Engineer: The target is a glutaredoxin from Gammaproteobacteria, and the binder is an 85-residue minibinder.

The target sequence is MTFMKRVVLYSMSHCPHCDAAKKYLSQQNIQFRLVNVKTAAGQKEFSKSGYRGVPILKVGDQFINGFSIKEFNKLYQL

The starting binder is HSEERVEVRIRLIREKGKRLLRIEILVYNPNGEIEEEYSGPPYPAESKEQAYEALRKFARNFREVLEKYGLSEELERKLEEALNQ

Predicted complex (target, then binder):
């Protein structure tokens, strides 16, 4: 099965749940794009999501509010 | 107008006896903060051919950012540097 889904992690520094998400993606050998929401460009993109807190994961066209391994795996494996 | 700086990072690593290639693109804002990161998975790279295959897989998966910043030549140059170390 070829995984072609794009993964975006919306993140900031000093965010333990963000660090956990990043670590999991790396440990599972999942390619991803990290967007730093503290930068002007990152905040502009993040505001379009409608969410206010990090981490937020975008898997394909779907968002996960917060990081849950179970929720992430359900979307990523599809 | 060119207020962003882009870094291509390619590293050969060994994990559990296997040679792997890690490829990342880091985009910095003018303040020197990382604005975004593009991270590929670790690719098998025991041979030069595998390393170039890995680079092609990375380029397919991150085509938009490579085109946006004109990074195709930089990616190849960085791979050659890593292979020659």
């Amino acid at each position: 099965m070829t995984f072609m889904k794009r993964v975006v992690l919306y993140s900031m520094s000093h965010c333990p749940h963000c660090d956990a998400a990043k670590k999991y993606l790396s440990q599972q050998n999942i390619q991803f794009r990290l967007v730093n929401v503290k930068t002007a460009a990152g905040q502009k993109e993040f505001s379009k999501s409608g969410y206010r807190g990090v981490p937020i994961l975008k898997v394909g066209d779907q968002f996960i509010n917060g990081f849950s391994i179970k929720e992430f795996n359900k979307l990523y494996q599809l | 107008h060119s207020e962003e700086r882009v870094e291509v990072r390619i590293r050969l690593i060994r994990e559990k006896g296997k040679r792997l290639l890690r490829i990342e693109i880091l985009v910095y804002n003018p303040n020197g903060e990382i604005e975004e990161e593009y991270s590929g998975p670790p690719y098998p790279a025991e041979s030069k051919e595998q390393a170039y295959e890995a680079l092609r897989k990375f380029a397919r998966n991150f085509r938009e950012v490579l085109e946006k910043y004109g990074l195709s030549e930089e990616l190849e140059r960085k791979l050659e540097e890593a292979l020659n170390q």

Where do they meet?

Analyst: Along the target strand from F32 to N36, and on nearby loops and helices. The binder's third strand pairs with it through backbone hydrogen bonds. The structures here are models, so every effect on binding is a prediction. Each trial mutates the reference, meaning the best binder so far, and is compared with it.

Engineer: Binder E37 forms a salt bridge with target K22 and pairs its backbone with target L34. Is the E37Q variant predicted to out-bind the reference?

Analyst: No, it falls short. The model cannot place it reliably, so its contacts are unknown. Glutamine has a similar shape but no charge, which probably costs the attraction to the lysine.

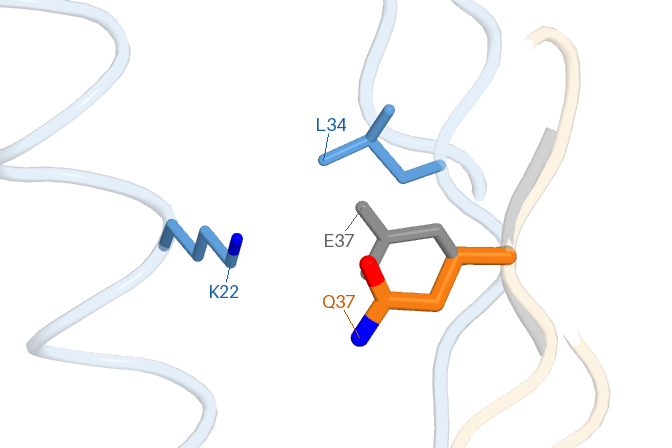
Binder mutation E37Q near target K22 and L34, with the old side chain gray, the new one orange and target residues blue. Only one of the repeated predictions is pictured each time, with dashes for its possible hydrogen bonds; the discussion ignores those that don't recur across predictions.

Engineer: The binder's loop residue N29 grazes target T39, and its F62 rests against target Q31. What would you expect N29L+F62S to do to binding, if anything?

Analyst: Probably nothing. The leucine settles against target T39 and the serine hydrogen-bonds to target Q31. However, binder N61 loses its hold on that glutamine, and binder E35 leaves target A41. Gains and losses may cancel, and the reference stays.

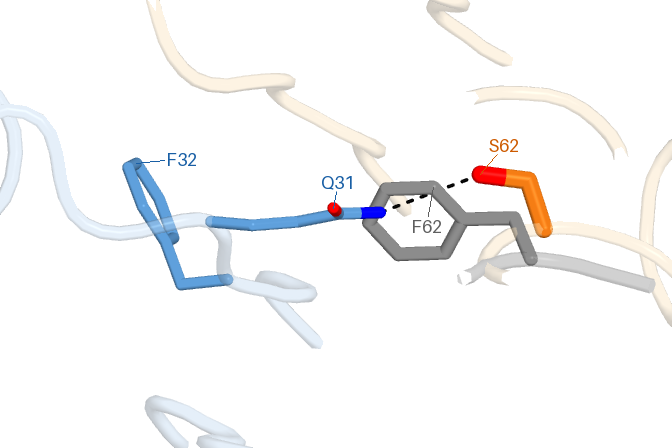
Binder F62S with target Q31 and F32.

Engineer: Back to binder E37, the partner of target K22 and L34. Choose a label for E37W: beneficial, detrimental or neutral.

Analyst: Detrimental, and strongly so in the prediction. No dependable bound arrangement emerges. Tryptophan removes the charge, and its bulky rings may fit poorly beside the paired strands.

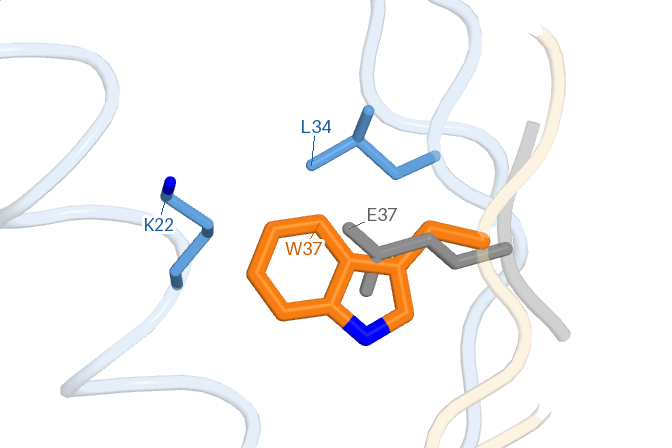
Binder E37W with target K22 and L34.

Engineer: Binder P42, in the loop after the third strand, lies against target N29. Should P42L count as a gain-of-binding variant?

Analyst: Yes, the predicted gain is large, and it becomes the reference. The backbone at L42 now hydrogen-bonds to target N29. Proline lacks an amide hydrogen and restricts the chain, so the benefit may come from freeing the backbone more than from leucine's side chain.

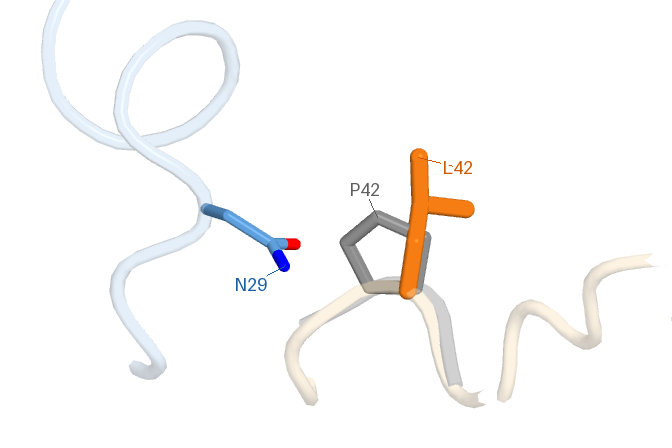
Binder P42L with target N29.

Engineer: With L42 in place, binder E37 still meets target K22 and L34. I'm deciding whether to order E37Q on this background. Should it bind better or worse?

Analyst: Worse; predicted binding drops. This time the contacts are readable. The backbone pairing with target L34 survives while the salt bridge disappears, which points to the lost charge as the cause.

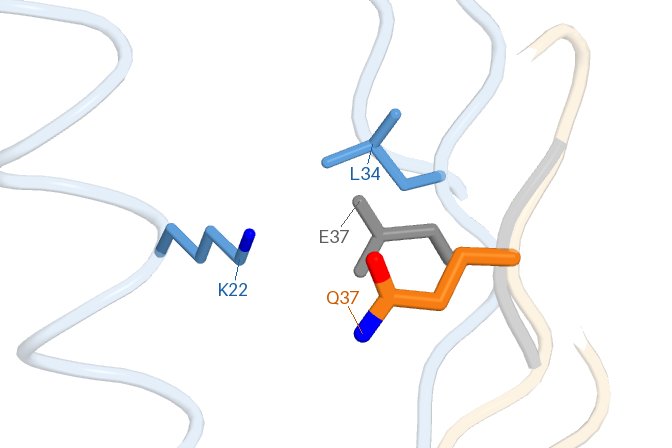
Binder E37Q, on the L42 background, with target K22 and L34.

Engineer: Binder I34 hydrogen-bonds through its backbone to target N36, and binder F62 leans on target Q31. Is I34A+F62M harmful or helpful?

Analyst: Harmful, according to the model. Alanine keeps the backbone bond and methionine still touches target Q31, so the contacts don't explain the drop. Neither mutation can be blamed separately.

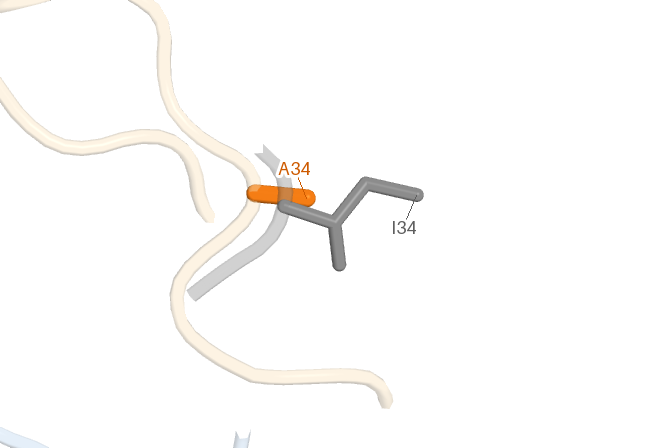
Binder I34A, with no target residue close enough to be drawn.

Engineer: Binder E36, within the pairing strand, makes a salt bridge with target R33. Can the E36P variant out-bind the reference?

Analyst: No, it is predicted to fall far short, and its position on the target is uncertain. Proline removes the charge, but it also suits the middle of a strand poorly. It may distort the backbone that the target pairs with.

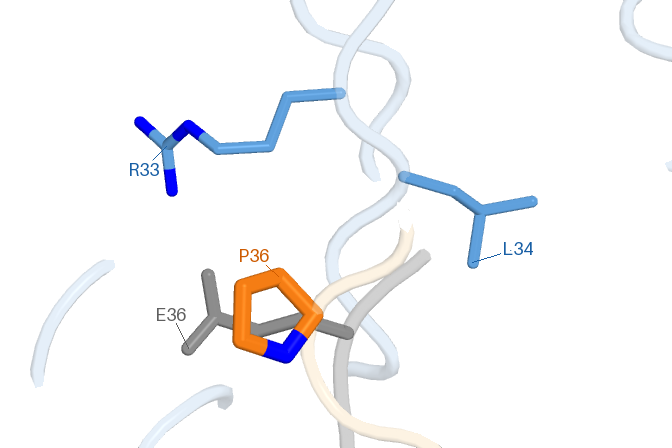
Binder E36P with target R33 and L34.

Engineer: Binder N61 and F62 both touch target Q31, and the asparagine also hydrogen-bonds to it. What do you expect from N61S+F62Y?

Analyst: Probably much weaker binding. The short serine only brushes target M4 and Q31, and binder P41 loses contact with that glutamine too. Tyrosine stays against it and adds a hydrogen bond to the backbone of target F32. A looser grip around target Q31 is a plausible cause, though either mutation could contribute.

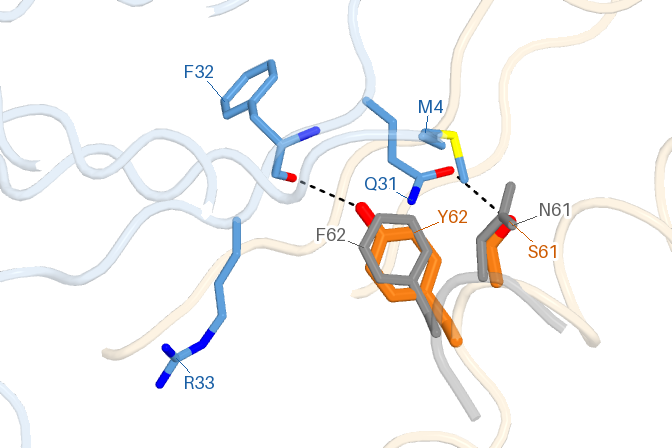
Binder N61S+F62Y with target M4, Q31, F32 and R33.

Engineer: Binder E35 pairs its backbone with target N36 and touches target T39 and A41. Binder Y38 lies along target R33 and hydrogen-bonds to it. Is E35A+Y38W beneficial, detrimental or neutral?

Analyst: Detrimental, as modelled. Alanine retains only the backbone pairing. Tryptophan still lies against the arginine but loses the hydrogen bond, and binder E36 ends up near the like-charged target E45. Any of these changes could account for the loss.

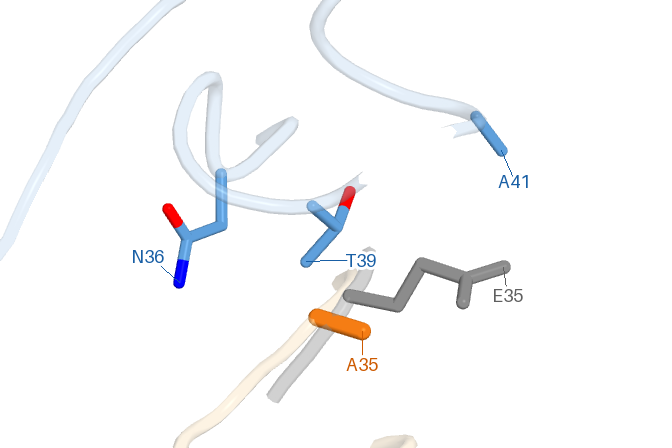
Binder E35A with target N36, T39 and A41.

Engineer: Binder E33 skims target T39, while binder E37 has its salt bridge to target K22. Does E33D+E37R gain binding?

Analyst: No, it is expected to lose binding. The shorter aspartate makes no lasting target contact. Arginine preserves the pairing with target L34 but gives up the salt bridge. A positive charge near the lysine is a likely liability, although this pair doesn't isolate it.

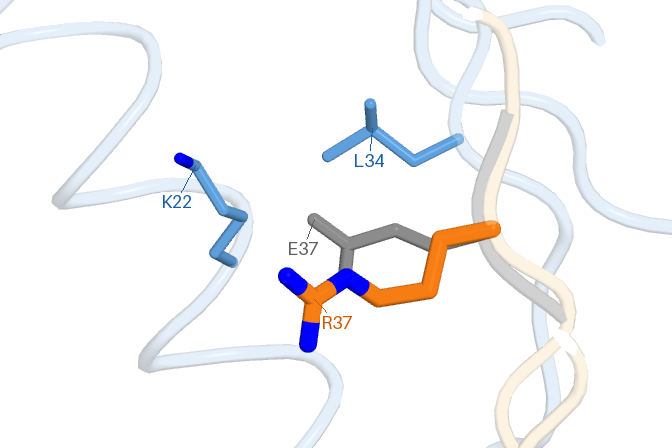
Binder E37R with target K22 and L34.

Engineer: Binder E15, on the first strand, has no stable contact with the target. If I order E15K, should I expect better or worse binding?

Analyst: Neither; the prediction is about the same. The lysine also stays clear of the target, which probably explains why reversing the charge matters so little. A salt bridge from binder E64 to target R6, seen in the starting design, reappears without an evident benefit. The reference is unchanged.

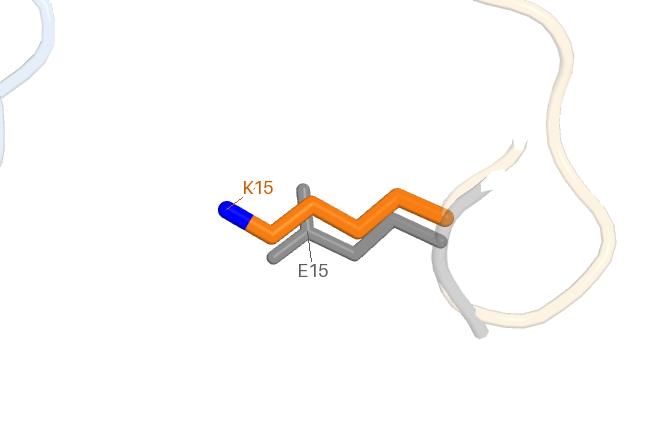
Binder E15K, with no target residue near enough to show.

Engineer: Take binder E37 again, with its links to target K22 and L34. Is E37M harmful or helpful?

Analyst: Neither, apparently: the predictions are level, and E37 stays. Methionine loses the salt bridge but keeps the backbone pairing and nestles against target F32 and L34. That hydrophobic contact seems to compensate for the charge, something glutamine doesn't offer.

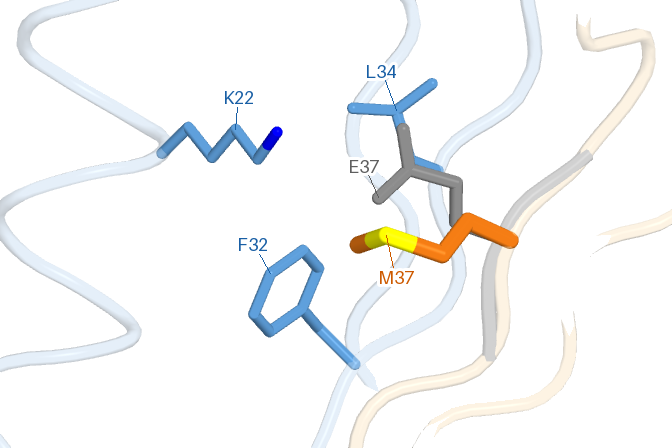
Binder E37M with target K22, F32 and L34.

Engineer: Next is binder E36, with its salt bridge to target R33. Would E36S out-bind the reference?

Analyst: No, the model has them tied, so the glutamate remains. Serine makes only glancing contact with target R33 and L34. The salt bridge therefore looks dispensable, which suggests that proline's trouble at this position lies in the backbone.

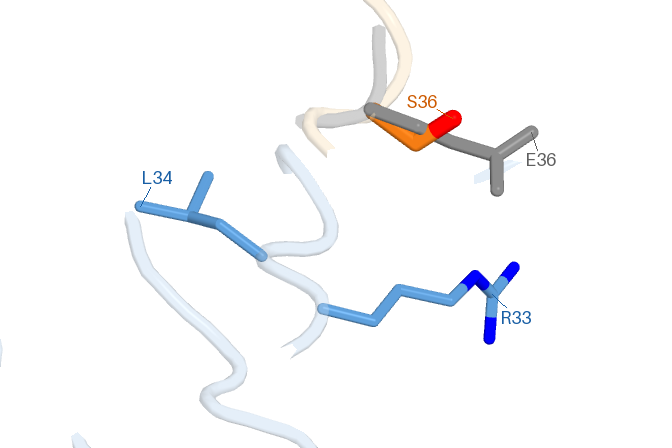
Binder E36S with target R33 and L34.

Engineer: Binder E37 engages target K22 and L34, and binder F62 sits on target Q31. How would you expect E37Q+F62Y to affect binding?

Analyst: It probably weakens it greatly. Glutamine again keeps the pairing and loses the salt bridge, while tyrosine touches target Q31 and bonds to the backbone of target F32. The drop exceeds that of E37Q alone on this reference, so tyrosine appears to add harm here. Its contacts don't reveal why.

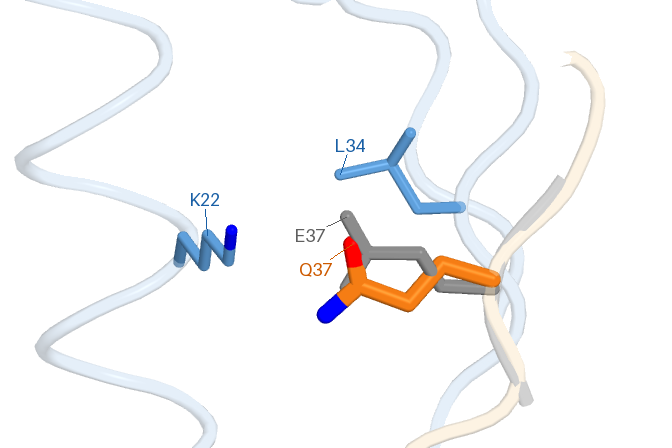
Binder E37Q, from the pair with F62Y, beside target K22 and L34.

Engineer: Binder N61 hydrogen-bonds to target Q31, with binder F62 touching the same residue. Which label fits N61H+F62L: beneficial, detrimental or neutral?

Analyst: Detrimental, by prediction. Histidine touches the glutamine without the hydrogen bond, and the smaller leucine hardly reaches it. Both changes thin out this patch, so the blame can't be divided.

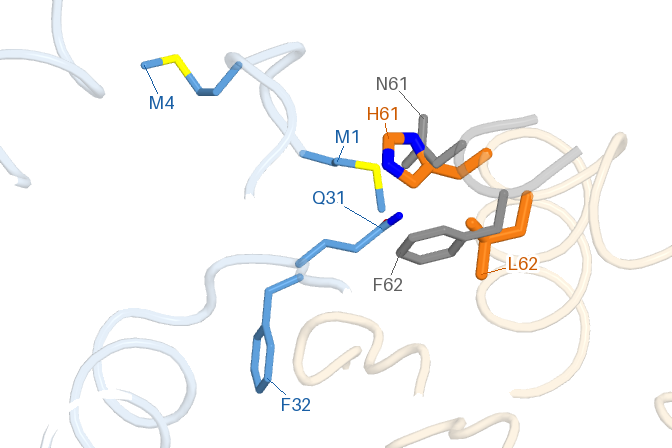
Binder N61H+F62L with target M1, M4, Q31 and F32.

Engineer: Binder E35 pairs with target N36 and touches target T39 and A41. Binder S39 pairs with target F32 and also rests against it. Is E35M+S39I a gain-of-binding variant?

Analyst: Yes, it is predicted to gain binding, and it becomes the reference. Both backbone pairings persist. Methionine gives up the contacts with target T39 and A41, but binder E33 now rests on that threonine, and binder N61 gains a backbone hydrogen bond to target R6. Isoleucine favors strands and offers target F32 a more hydrophobic partner. That could explain the gain, but this trial alone can't assign credit.

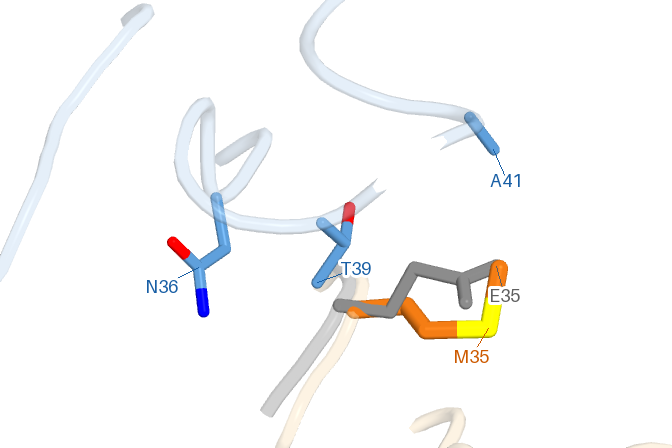
Binder E35M with target N36, T39 and A41.

Engineer: Binder M35 now only pairs its backbone with target N36, and binder E37 still meets target K22 and L34. I'm considering ordering M35E+E37Q. Would it bind better or worse?

Analyst: Neither; computed binding is about the same, so the reference stays. Glutamate recovers the contacts with target T39 and A41, while glutamine loses the salt bridge. The recent links from binder E33 and N61 to target T39 and R6 vanish. This variant differs from the earlier P42L+E37Q design only by S39I, yet it matches a better reference, which suggests that the isoleucine helps.

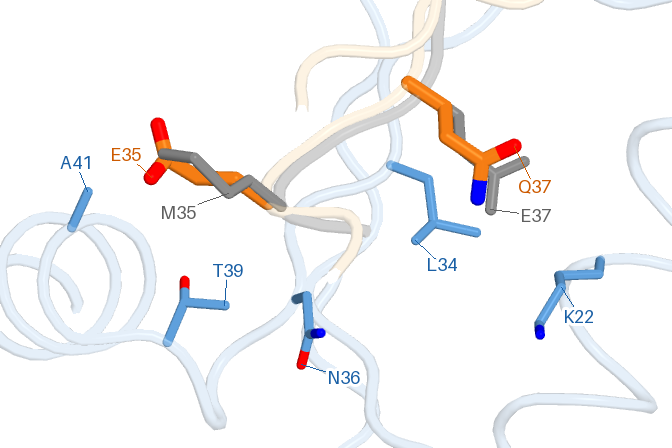
Binder M35E+E37Q with target K22, L34, N36, T39 and A41.

Engineer: Which design is best overall?

Analyst: The one carrying E35M+S39I+P42L. It is predicted to bind far better than the start, and its interface is modelled with confidence.

Its sequence is HSEERVEVRIRLIREKGKRLLRIEILVYNPNGEIMEEYIGPLYPAESKEQAYEALRKFARNFREVLEKYGLSEELERKLEEALNQ

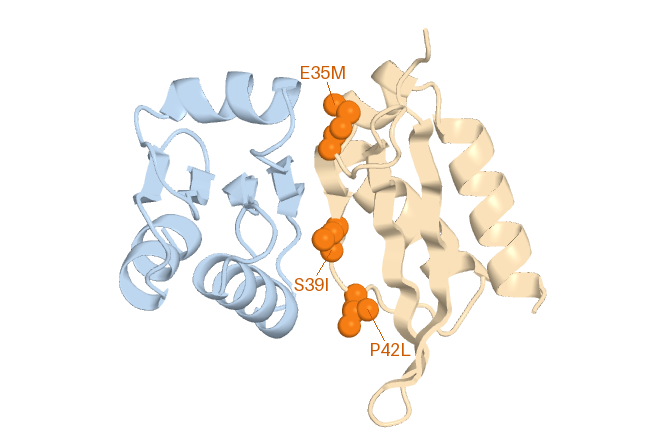
The final complex, with the target pale blue, the binder pale orange and side chains that differ from the start as orange spheres.

Engineer: What does this target want from a binder?

Analyst: The predictions favor an unbroken strand, with binder positions 35, 37 and 39 pairing with target N36, L34 and F32. They favor isoleucine at 39, and leucine over proline at 42, where the backbone bonds to target N29. Position 37 does best with glutamate for target K22, or methionine against target F32 and L34. Position 36 tolerates serine, and 35 can be methionine or glutamate.

Binder Y38 against target R33, and binder N61 and F62 around target Q31, look worth keeping, although they only ever change alongside other mutations. The predictions argue against proline at 36, tryptophan at 37 and probably tyrosine at 62. Glutamine at 37 usually costs predicted binding, and arginine there is suspect.